Engineer: How does a binder grip a surface where greasy side chains sit among charges and exposed backbone? The target is V-type ATP synthase subunit F from a Candidatus Woesearchaeota archaeon, and the binder is a nanobody, each numbered sequentially along the chain shown.

Target: MELAVIGREDFCLGFSLAGVRNVFETESPADSLGKVFENAGVGVVVFDESLAEKLDEFEKAKIEASVMPVFVMLSLKEERDDLKRMIKKTLGIEL

Starting nanobody: QVQLQESGGGLVQAGGSLRLSCAASGSTVSDYIMTWYRQAPGKQREWVATMNIQGFLFYASSVEGRFTLSRDNAKNTVYLQMNSLKPEDTAVYYCNLKDPSSDYWGQGTQVTVSS

Structure prediction before any mutation:
Amino acid sequence: MELAVIGREDFCLGFSLAGVRNVFETESPADSLGKVFENAGVGVVVFDESLAEKLDEFEKAKIEASVMPVFVMLSLKEERDDLKRMIKKTLGIEL
Amino acid sequence: QVQLQESGGGLVQAGGSLRLSCAASGSTVSDYIMTWYRQAPGKQREWVATMNIQGFLFYASSVEGRFTLSRDNAKNTVYLQMNSLKPEDTAVYYCNLKDPSSDYWGQGTQVTVSS
Repeated sequence: MELAVIGREDFCLGFSLAGVRNVFETESPADSLGKVFENAGVGVVVFDESLAEKLDEFEKAKIEASVMPVFVMLSLKEERDDLKRMIKKTLGIEL
Repeated sequence: QVQLQESGGGLVQAGGSLRLSCAASGSTVSDYIMTWYRQAPGKQREWVATMNIQGFLFYASSVEGRFTLSRDNAKNTVYLQMNSLKPEDTAVYYCNLKDPSSDYWGQGTQVTVSS
């Protein structure tokens, strides 16, 4: 089971540096949502909360109802704290 | 087994250009997150640029607009095109390939920018 990330550039950088494979940088999440739903290996999607306004009602309902993958909505603040933790564990570098 | 070889470093005048190469054997570069780091004498290692597995590009603010990442899958090689070089860019440049279970480094290539 793998992690995927959908977000804007600044949201995505930390996840990419931490070694996350399925990181989709976008300003328009619809295509990236299709890709993660098509990938049966993705169990969790971290979704940049700043992109929520770009979702239509169908997409919001699909995300809310999804249990595989499960969606986790995060803000950039929360991603930044997780990024520091992930980089510390992965690279041994204090930020 | 995975081996990385950096090349393309050298001495160049300020304002000049160099293209660094990171050739991989034992792996397919497109399966990894590729990052260039650099380290000047007496300084901490500095992140320069990253290409993630999906092909998205990220640059440190100090190099954005001057440096460009690219990949040639046929040659199993990633490149860092460095334009408008400054003396501050003088460092050993290291290529890093990474996935969740693997972390590979080259030995580095020296870039020296004279004023």

Analyst: Nothing here is measured in a lab; structures and outcomes alike are computer predictions. The target offers a helical stretch carrying E9, C12, L13, S16, L17 and A18, a loop from G19 to N22, and a strand from V23 to E25. The nanobody meets it largely through CDR2, with help from CDR1, CDR3 and the framework.

Engineer: Take D31G in CDR1, with I53L and F58I in CDR2. D31 has a backbone hydrogen bond to target R21, I53 rests against R21, and F58 covers target E9, C12 and L13. What are these mutations likely to do to binding?

Analyst: Likely diminish it, so the starting design remains the current lead. The model cannot place this mutant reliably. Isoleucine may cover the helix less well than a flat ring, and glycine may loosen CDR1, but their effects can't be separated.

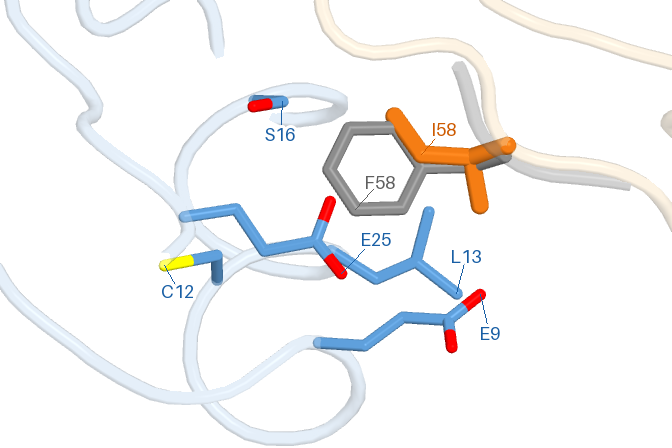
F58I overlaid on the earlier pose near target E9, C12, L13, S16 and E25, with the old side chain gray, the new one orange and target residues blue. The close-ups each come from a single predicted structure, whose polar contacts are dashed; the text goes by what most predictions agree on, which may be fewer bonds.

Engineer: In CDR2, F56 lies against target F24 and E25, while L57 only grazes E9 and E25. How is the thermodynamic favourability of binding affected by F56S with L57G?

Analyst: It is predicted to go down, and no dependable pose emerges. Serine cannot replace a phenyl ring's nonpolar surface, which may matter beside F24, though the glycine could also unsettle the loop.

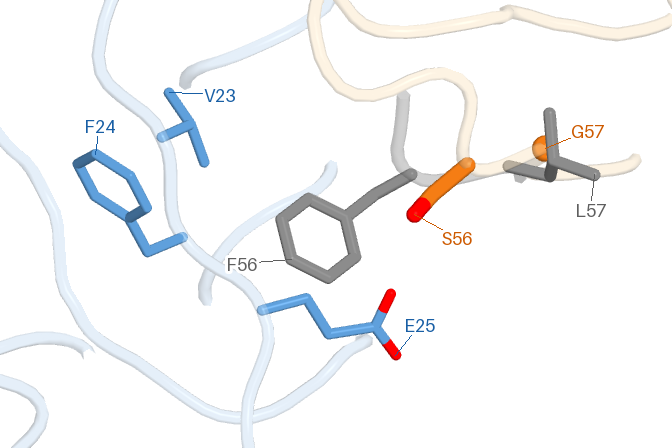
F56S and L57G overlaid on the earlier pose, beside target V23, F24 and E25.

Engineer: D31 and F56 have those same contacts, and D99 in CDR3 brushes target G19 and R21. In which direction do D31L, F56D and D99S push binding?

Analyst: Downward, in the prediction, with the new contacts uncertain. One plausible cost is trading a ring for a carboxylate near the target's negatively charged E25.

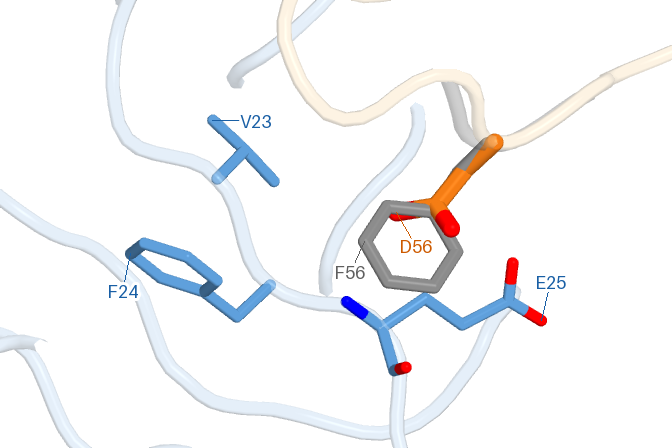
F56D overlaid on the earlier pose, beside target V23, F24 and E25.

Engineer: Binder L57 and D99 both make only glancing contact with the target. Does the L57M, D99H mutant enhance binding?

Analyst: No, it is expected to reduce binding, and its placement is unresolved. Such faint original contacts don't explain the loss.

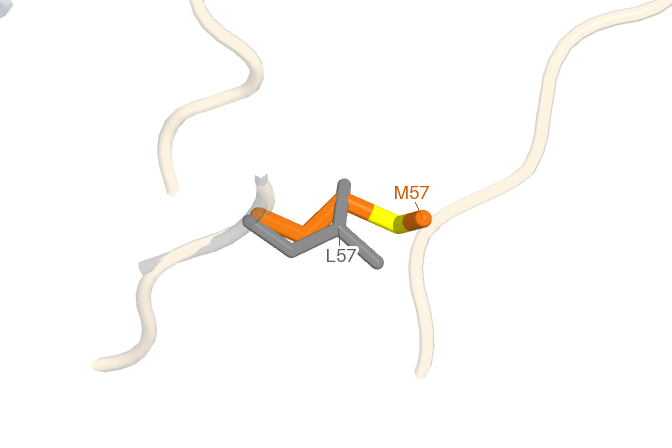
L57M overlaid on the earlier pose, with no target residue near enough to draw.

Engineer: I33 in CDR1 sits against target G19, and F58 still covers E9, C12 and L13. Do I33T and F58Y make this a weaker binder?

Analyst: No, a much stronger one by prediction, and it becomes the current lead. T33 nestles against target S16 and hydrogen-bonds to its backbone. Y58 touches E9, L13, S16 and E25, hydrogen-bonding to the latter two. Binder N52 also gains contact with S16, K98 with A18, and P100 with G19. Threonine keeps isoleucine's branching while adding a hydroxyl, which seems suited to exposed backbone, but either mutation could drive the gain.

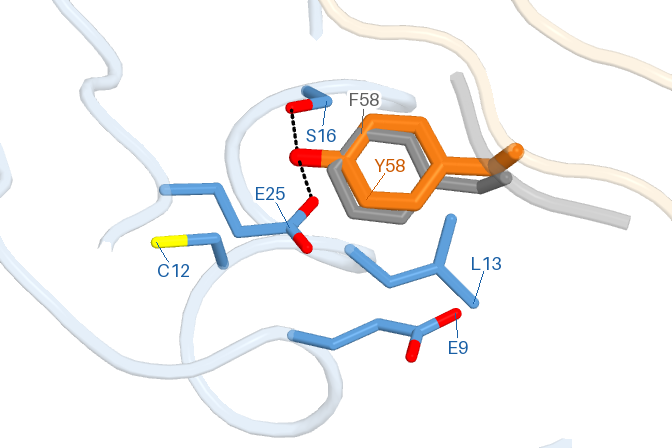
F58Y among target E9, C12, L13, S16 and E25.

Engineer: In this lead's CDR1, D31 hardly reaches target R21 and T35 just skims L17. What is the expected binding outcome of D31E with T35A?

Analyst: Probably greatly diminished binding. E31 makes a backbone hydrogen bond to R21 and binder K98 meets L17, but A35 has no lasting contact. T33 loses its bond to the S16 backbone, and N52 and Y58 stop packing against S16. That suggests small changes at the edge can disturb the centre.

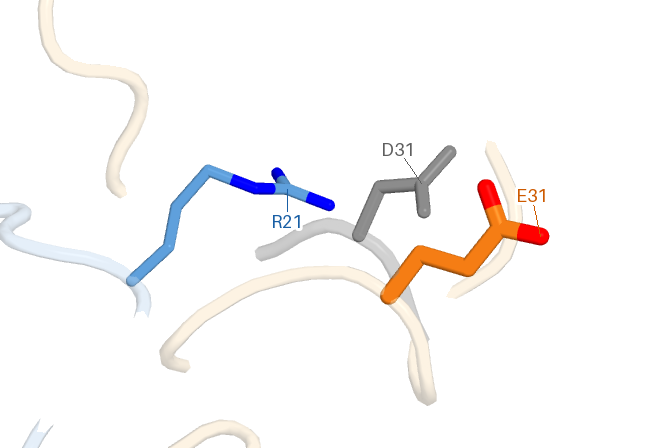
D31E beside target R21.

Engineer: T33 holds target S16 through packing and that hydrogen bond, and F56 rests on F24 and E25. What are T33P and F56Y likely to do to binding?

Analyst: Likely diminish it sharply, leaving no trustworthy pose. Proline has neither a hydroxyl nor a backbone NH to donate a hydrogen bond, and it constrains the chain. The added hydroxyl at 56 may cost something too.

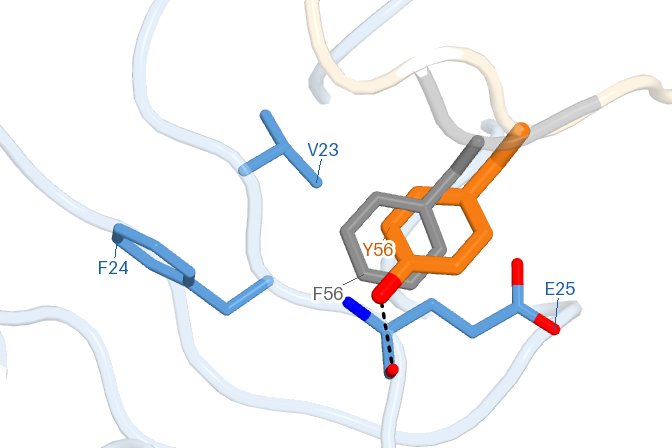
F56Y beside target V23, F24 and E25.

Engineer: Q54 in CDR2 hydrogen-bonds to the backbone of target R21 and touches F24. K98 in CDR3 leans on A18. How does the favourability of binding respond to Q54A with K98F?

Analyst: The modelled favourability falls steeply, and the mutant's position is unclear. Alanine lacks glutamine's reach and amide, while a rigid ring may fit poorly where flexible lysine lies.

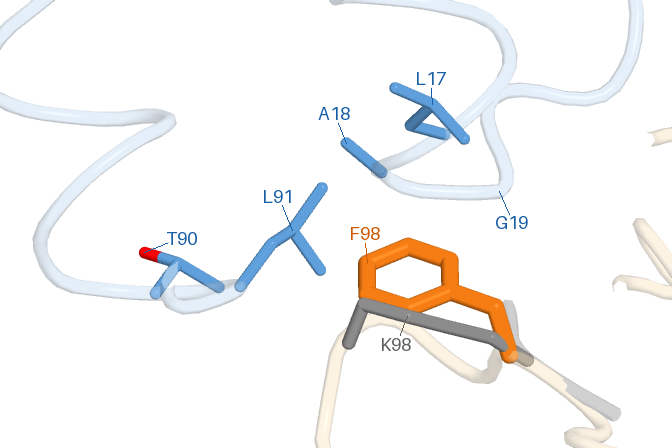
K98F overlaid on the earlier pose, near target L17, A18, G19, T90 and L91.

Engineer: Binder I53 contacts target R21, and F56 contacts F24 and E25. Which way do I53T and F56H push binding?

Analyst: Far downward, as computed, with no settled pose. Both mutations make a nonpolar side chain more polar, which may weaken packing against F24 and the hydrocarbon stem of R21.

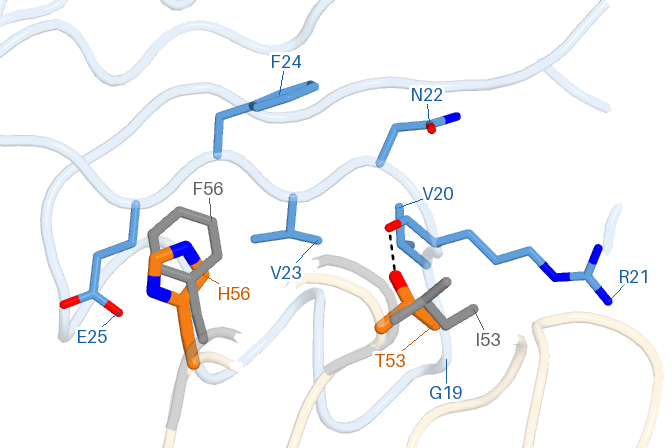
I53T and F56H along the target stretch from G19 to E25.

Engineer: F56 has those same partners, and Y58 spans target E9, L13, S16 and E25, with hydrogen bonds to S16 and E25. Does the F56Y, Y58H mutant enhance binding?

Analyst: No, predicted binding is greatly reduced. Y56 keeps E25 but loses F24, as does binder Q54. H58 keeps E9, L13 and the hydrogen bond to E25, but loses S16. Both rings survive, so aromatic character alone seems insufficient; size and polarity probably matter as well.

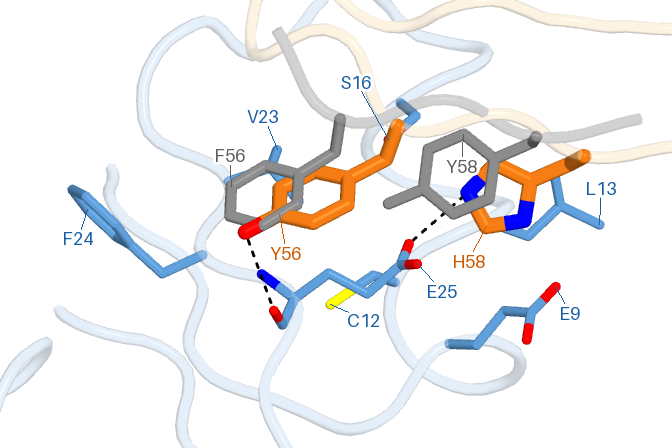
F56Y and Y58H near target E9, L13, S16, F24 and E25.

Engineer: V29 in CDR1 has no persistent target contact, while Y58 has that packing and its hydrogen bonds. Do V29I and Y58F weaken the binder?

Analyst: No, it is predicted to be stronger, and this is now the current lead. I29 also stays off the target. F58 gives up the hydrogen bonds but covers E9, C12, L13, S16 and E25. The hydroxyl thus looks dispensable, which points toward T33 in the earlier gain, although V29I prevents a clean comparison.

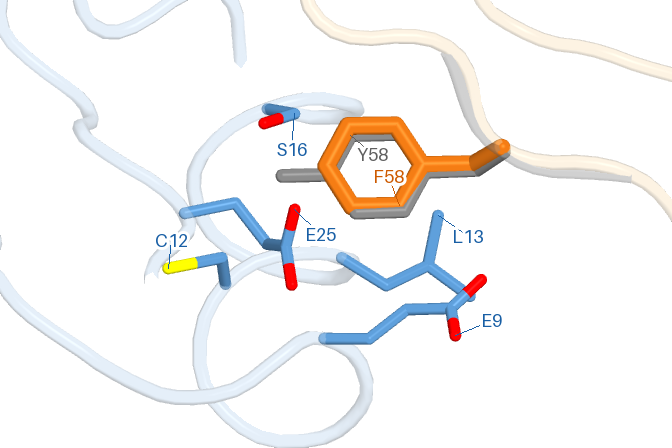
Y58F among target E9, C12, L13, S16 and E25, with the earlier binder overlaid on the new pose.

Engineer: F58 now covers that patch, and D99 lightly touches target A18 and G19. What outcome is expected from F58Y with D99P?

Analyst: Probably much poorer binding. Y58 hydrogen-bonds to E25 but lets go of C12 and S16, and P99 makes no stable contact. Binder K98 gains G19, but P100 loses it, T33 stops packing against S16, and a salt bridge from D31 to target R21 disappears. Since tyrosine serves in an earlier lead, a second consecutive proline distorting CDR3 is a reasonable suspect.

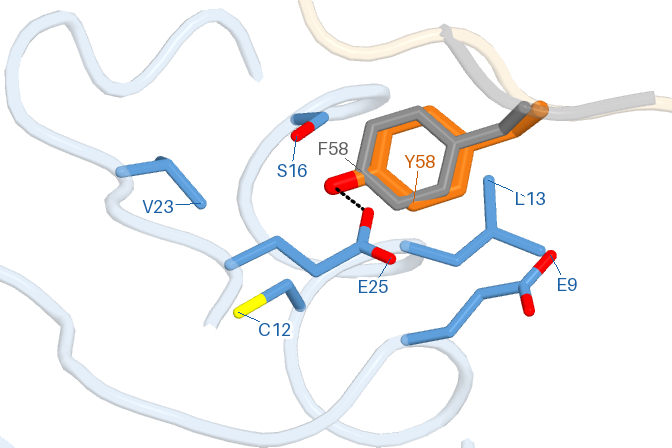
F58Y near target E9, C12, L13, S16, V23 and E25.

Engineer: With F58 on that same patch and S101 in CDR3 against target I93, what are F58L and S101T likely to do?

Analyst: Likely cut binding substantially, and the model finds no convincing arrangement. Leucine, like isoleucine before it, is greasy but lacks a broad flat face. The extra methyl at 101 could also contribute.

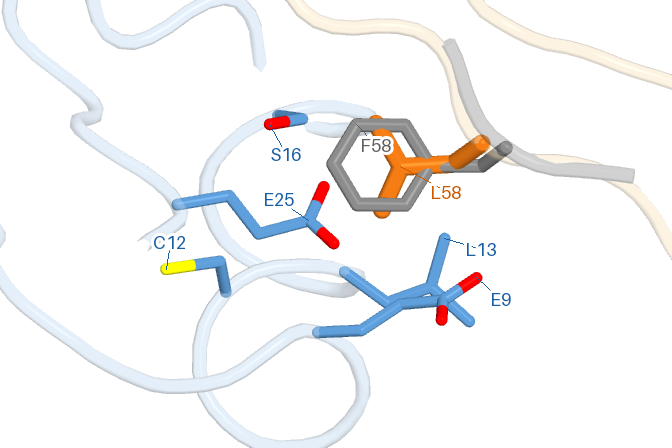
F58L among target E9, C12, L13, S16 and E25.

Engineer: In CDR3, K98 touches target A18, and P100 touches G19 and I93. How do K98Y and P100K affect the favourability of binding?

Analyst: It is computed to drop a long way. Y98 reaches A18 and G19, and K100 reaches G19 and V20, but no longer I93. The D31 salt bridge to R21 and T33's packing against S16 both vanish. Bulkier CDR3 residues may gain local contacts at CDR1's expense.

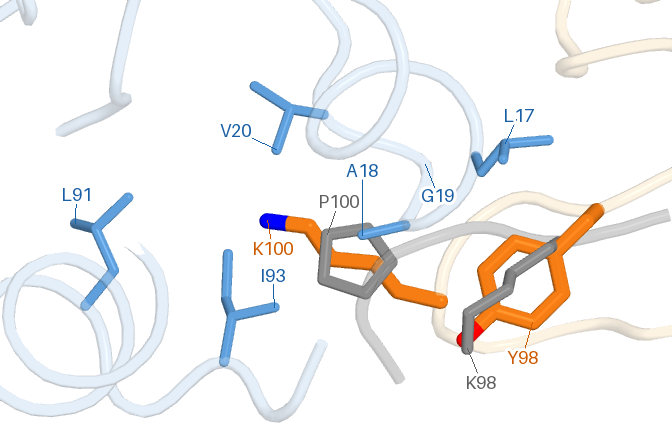
K98Y and P100K near target L17, A18, G19, V20, L91 and I93.

Engineer: P100 has those same partners, while M34 in CDR1 and D103 in CDR3 make no sustained target contact. In which direction do M34V, P100I and D103E push binding?

Analyst: Upward, by prediction, making this the current lead. I100 forms a backbone-to-backbone hydrogen bond with target G19. V34 and E103 stay clear of the target, and F58 loses contact with S16. Replacing proline frees a backbone NH, which could explain the bond. Yet lysine has that NH too and shows no such bond, so the side chain or the accompanying mutations probably matter.

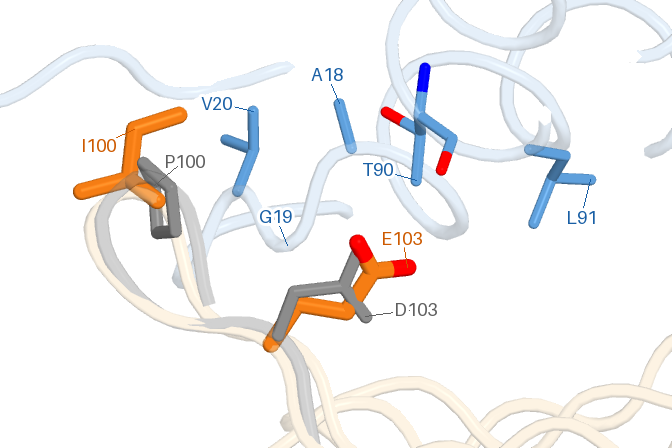
P100I and D103E with target A18, G19, V20, T90 and L91, the earlier binder overlaid on the new pose.

Engineer: Here D31 only grazes target R21, and F56 still lies on F24 and E25. Does the D31E, F56K mutant enhance binding?

Analyst: No, modelled binding is reduced. E31 forms a salt bridge with R21 and K56 with E25, while binder T35 gains L17 and I100 gains V20. However, positions 54 and 56 both lose F24, N52 loses its bond to the V23 backbone, and F58 loses E25. Exposed charge pairs, which compete with water, apparently don't repay that loss along the strand.

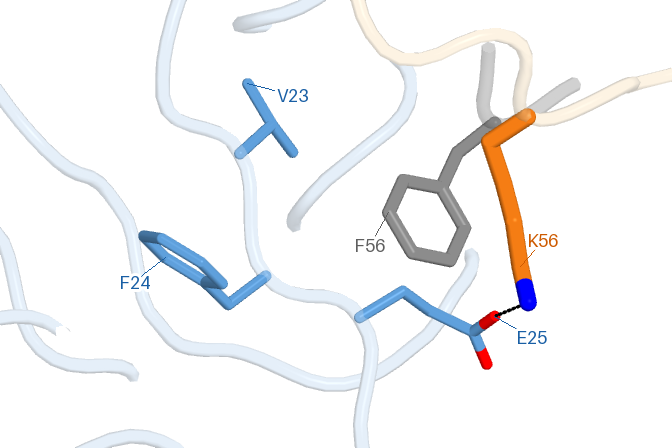
F56K beside target V23, F24 and E25.

Engineer: Which design comes out best overall?

Analyst: The one carrying V29I, I33T, M34V, P100I and D103E, with position 58 back at phenylalanine. It is predicted to bind far better than the start, with a confidently modelled interface.

Final nanobody: QVQLQESGGGLVQAGGSLRLSCAASGSTISDYTVTWYRQAPGKQREWVATMNIQGFLFYASSVEGRFTLSRDNAKNTVYLQMNSLKPEDTAVYYCNLKDISSEYWGQGTQVTVSS

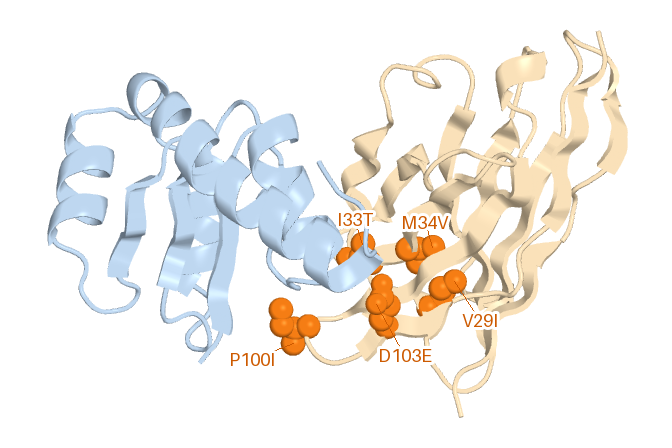
The whole final complex, target pale blue and binder pale orange, with side chains that differ from the start as orange spheres.

Engineer: So what does this target want from a binder?

Analyst: The predictions favour nonpolar cover for the helix and strand: binder F58 over target E9, C12, L13 and E25, F56 against F24 and E25, and W47 on L13. Binder T50 rests on L17, I53 on R21, and K98 on A18. They also favour neutral hydrogen-bonding groups facing the target's backbone: T33 to S16, N52 to V23 and also to the S16 side chain, Q54 to R21, and the main chain of I100 to G19.

They disfavour mutants with a more polar residue at 56, even tyrosine; leucine, isoleucine or histidine at 58; proline at 33 or 99; or a ring at 98. Every mutation comes with others, so these preferences are inferences. The recurring pattern favours keeping the packing around target F24 and the hydrogen bonds around S16 over trading them for new contacts or salt bridges.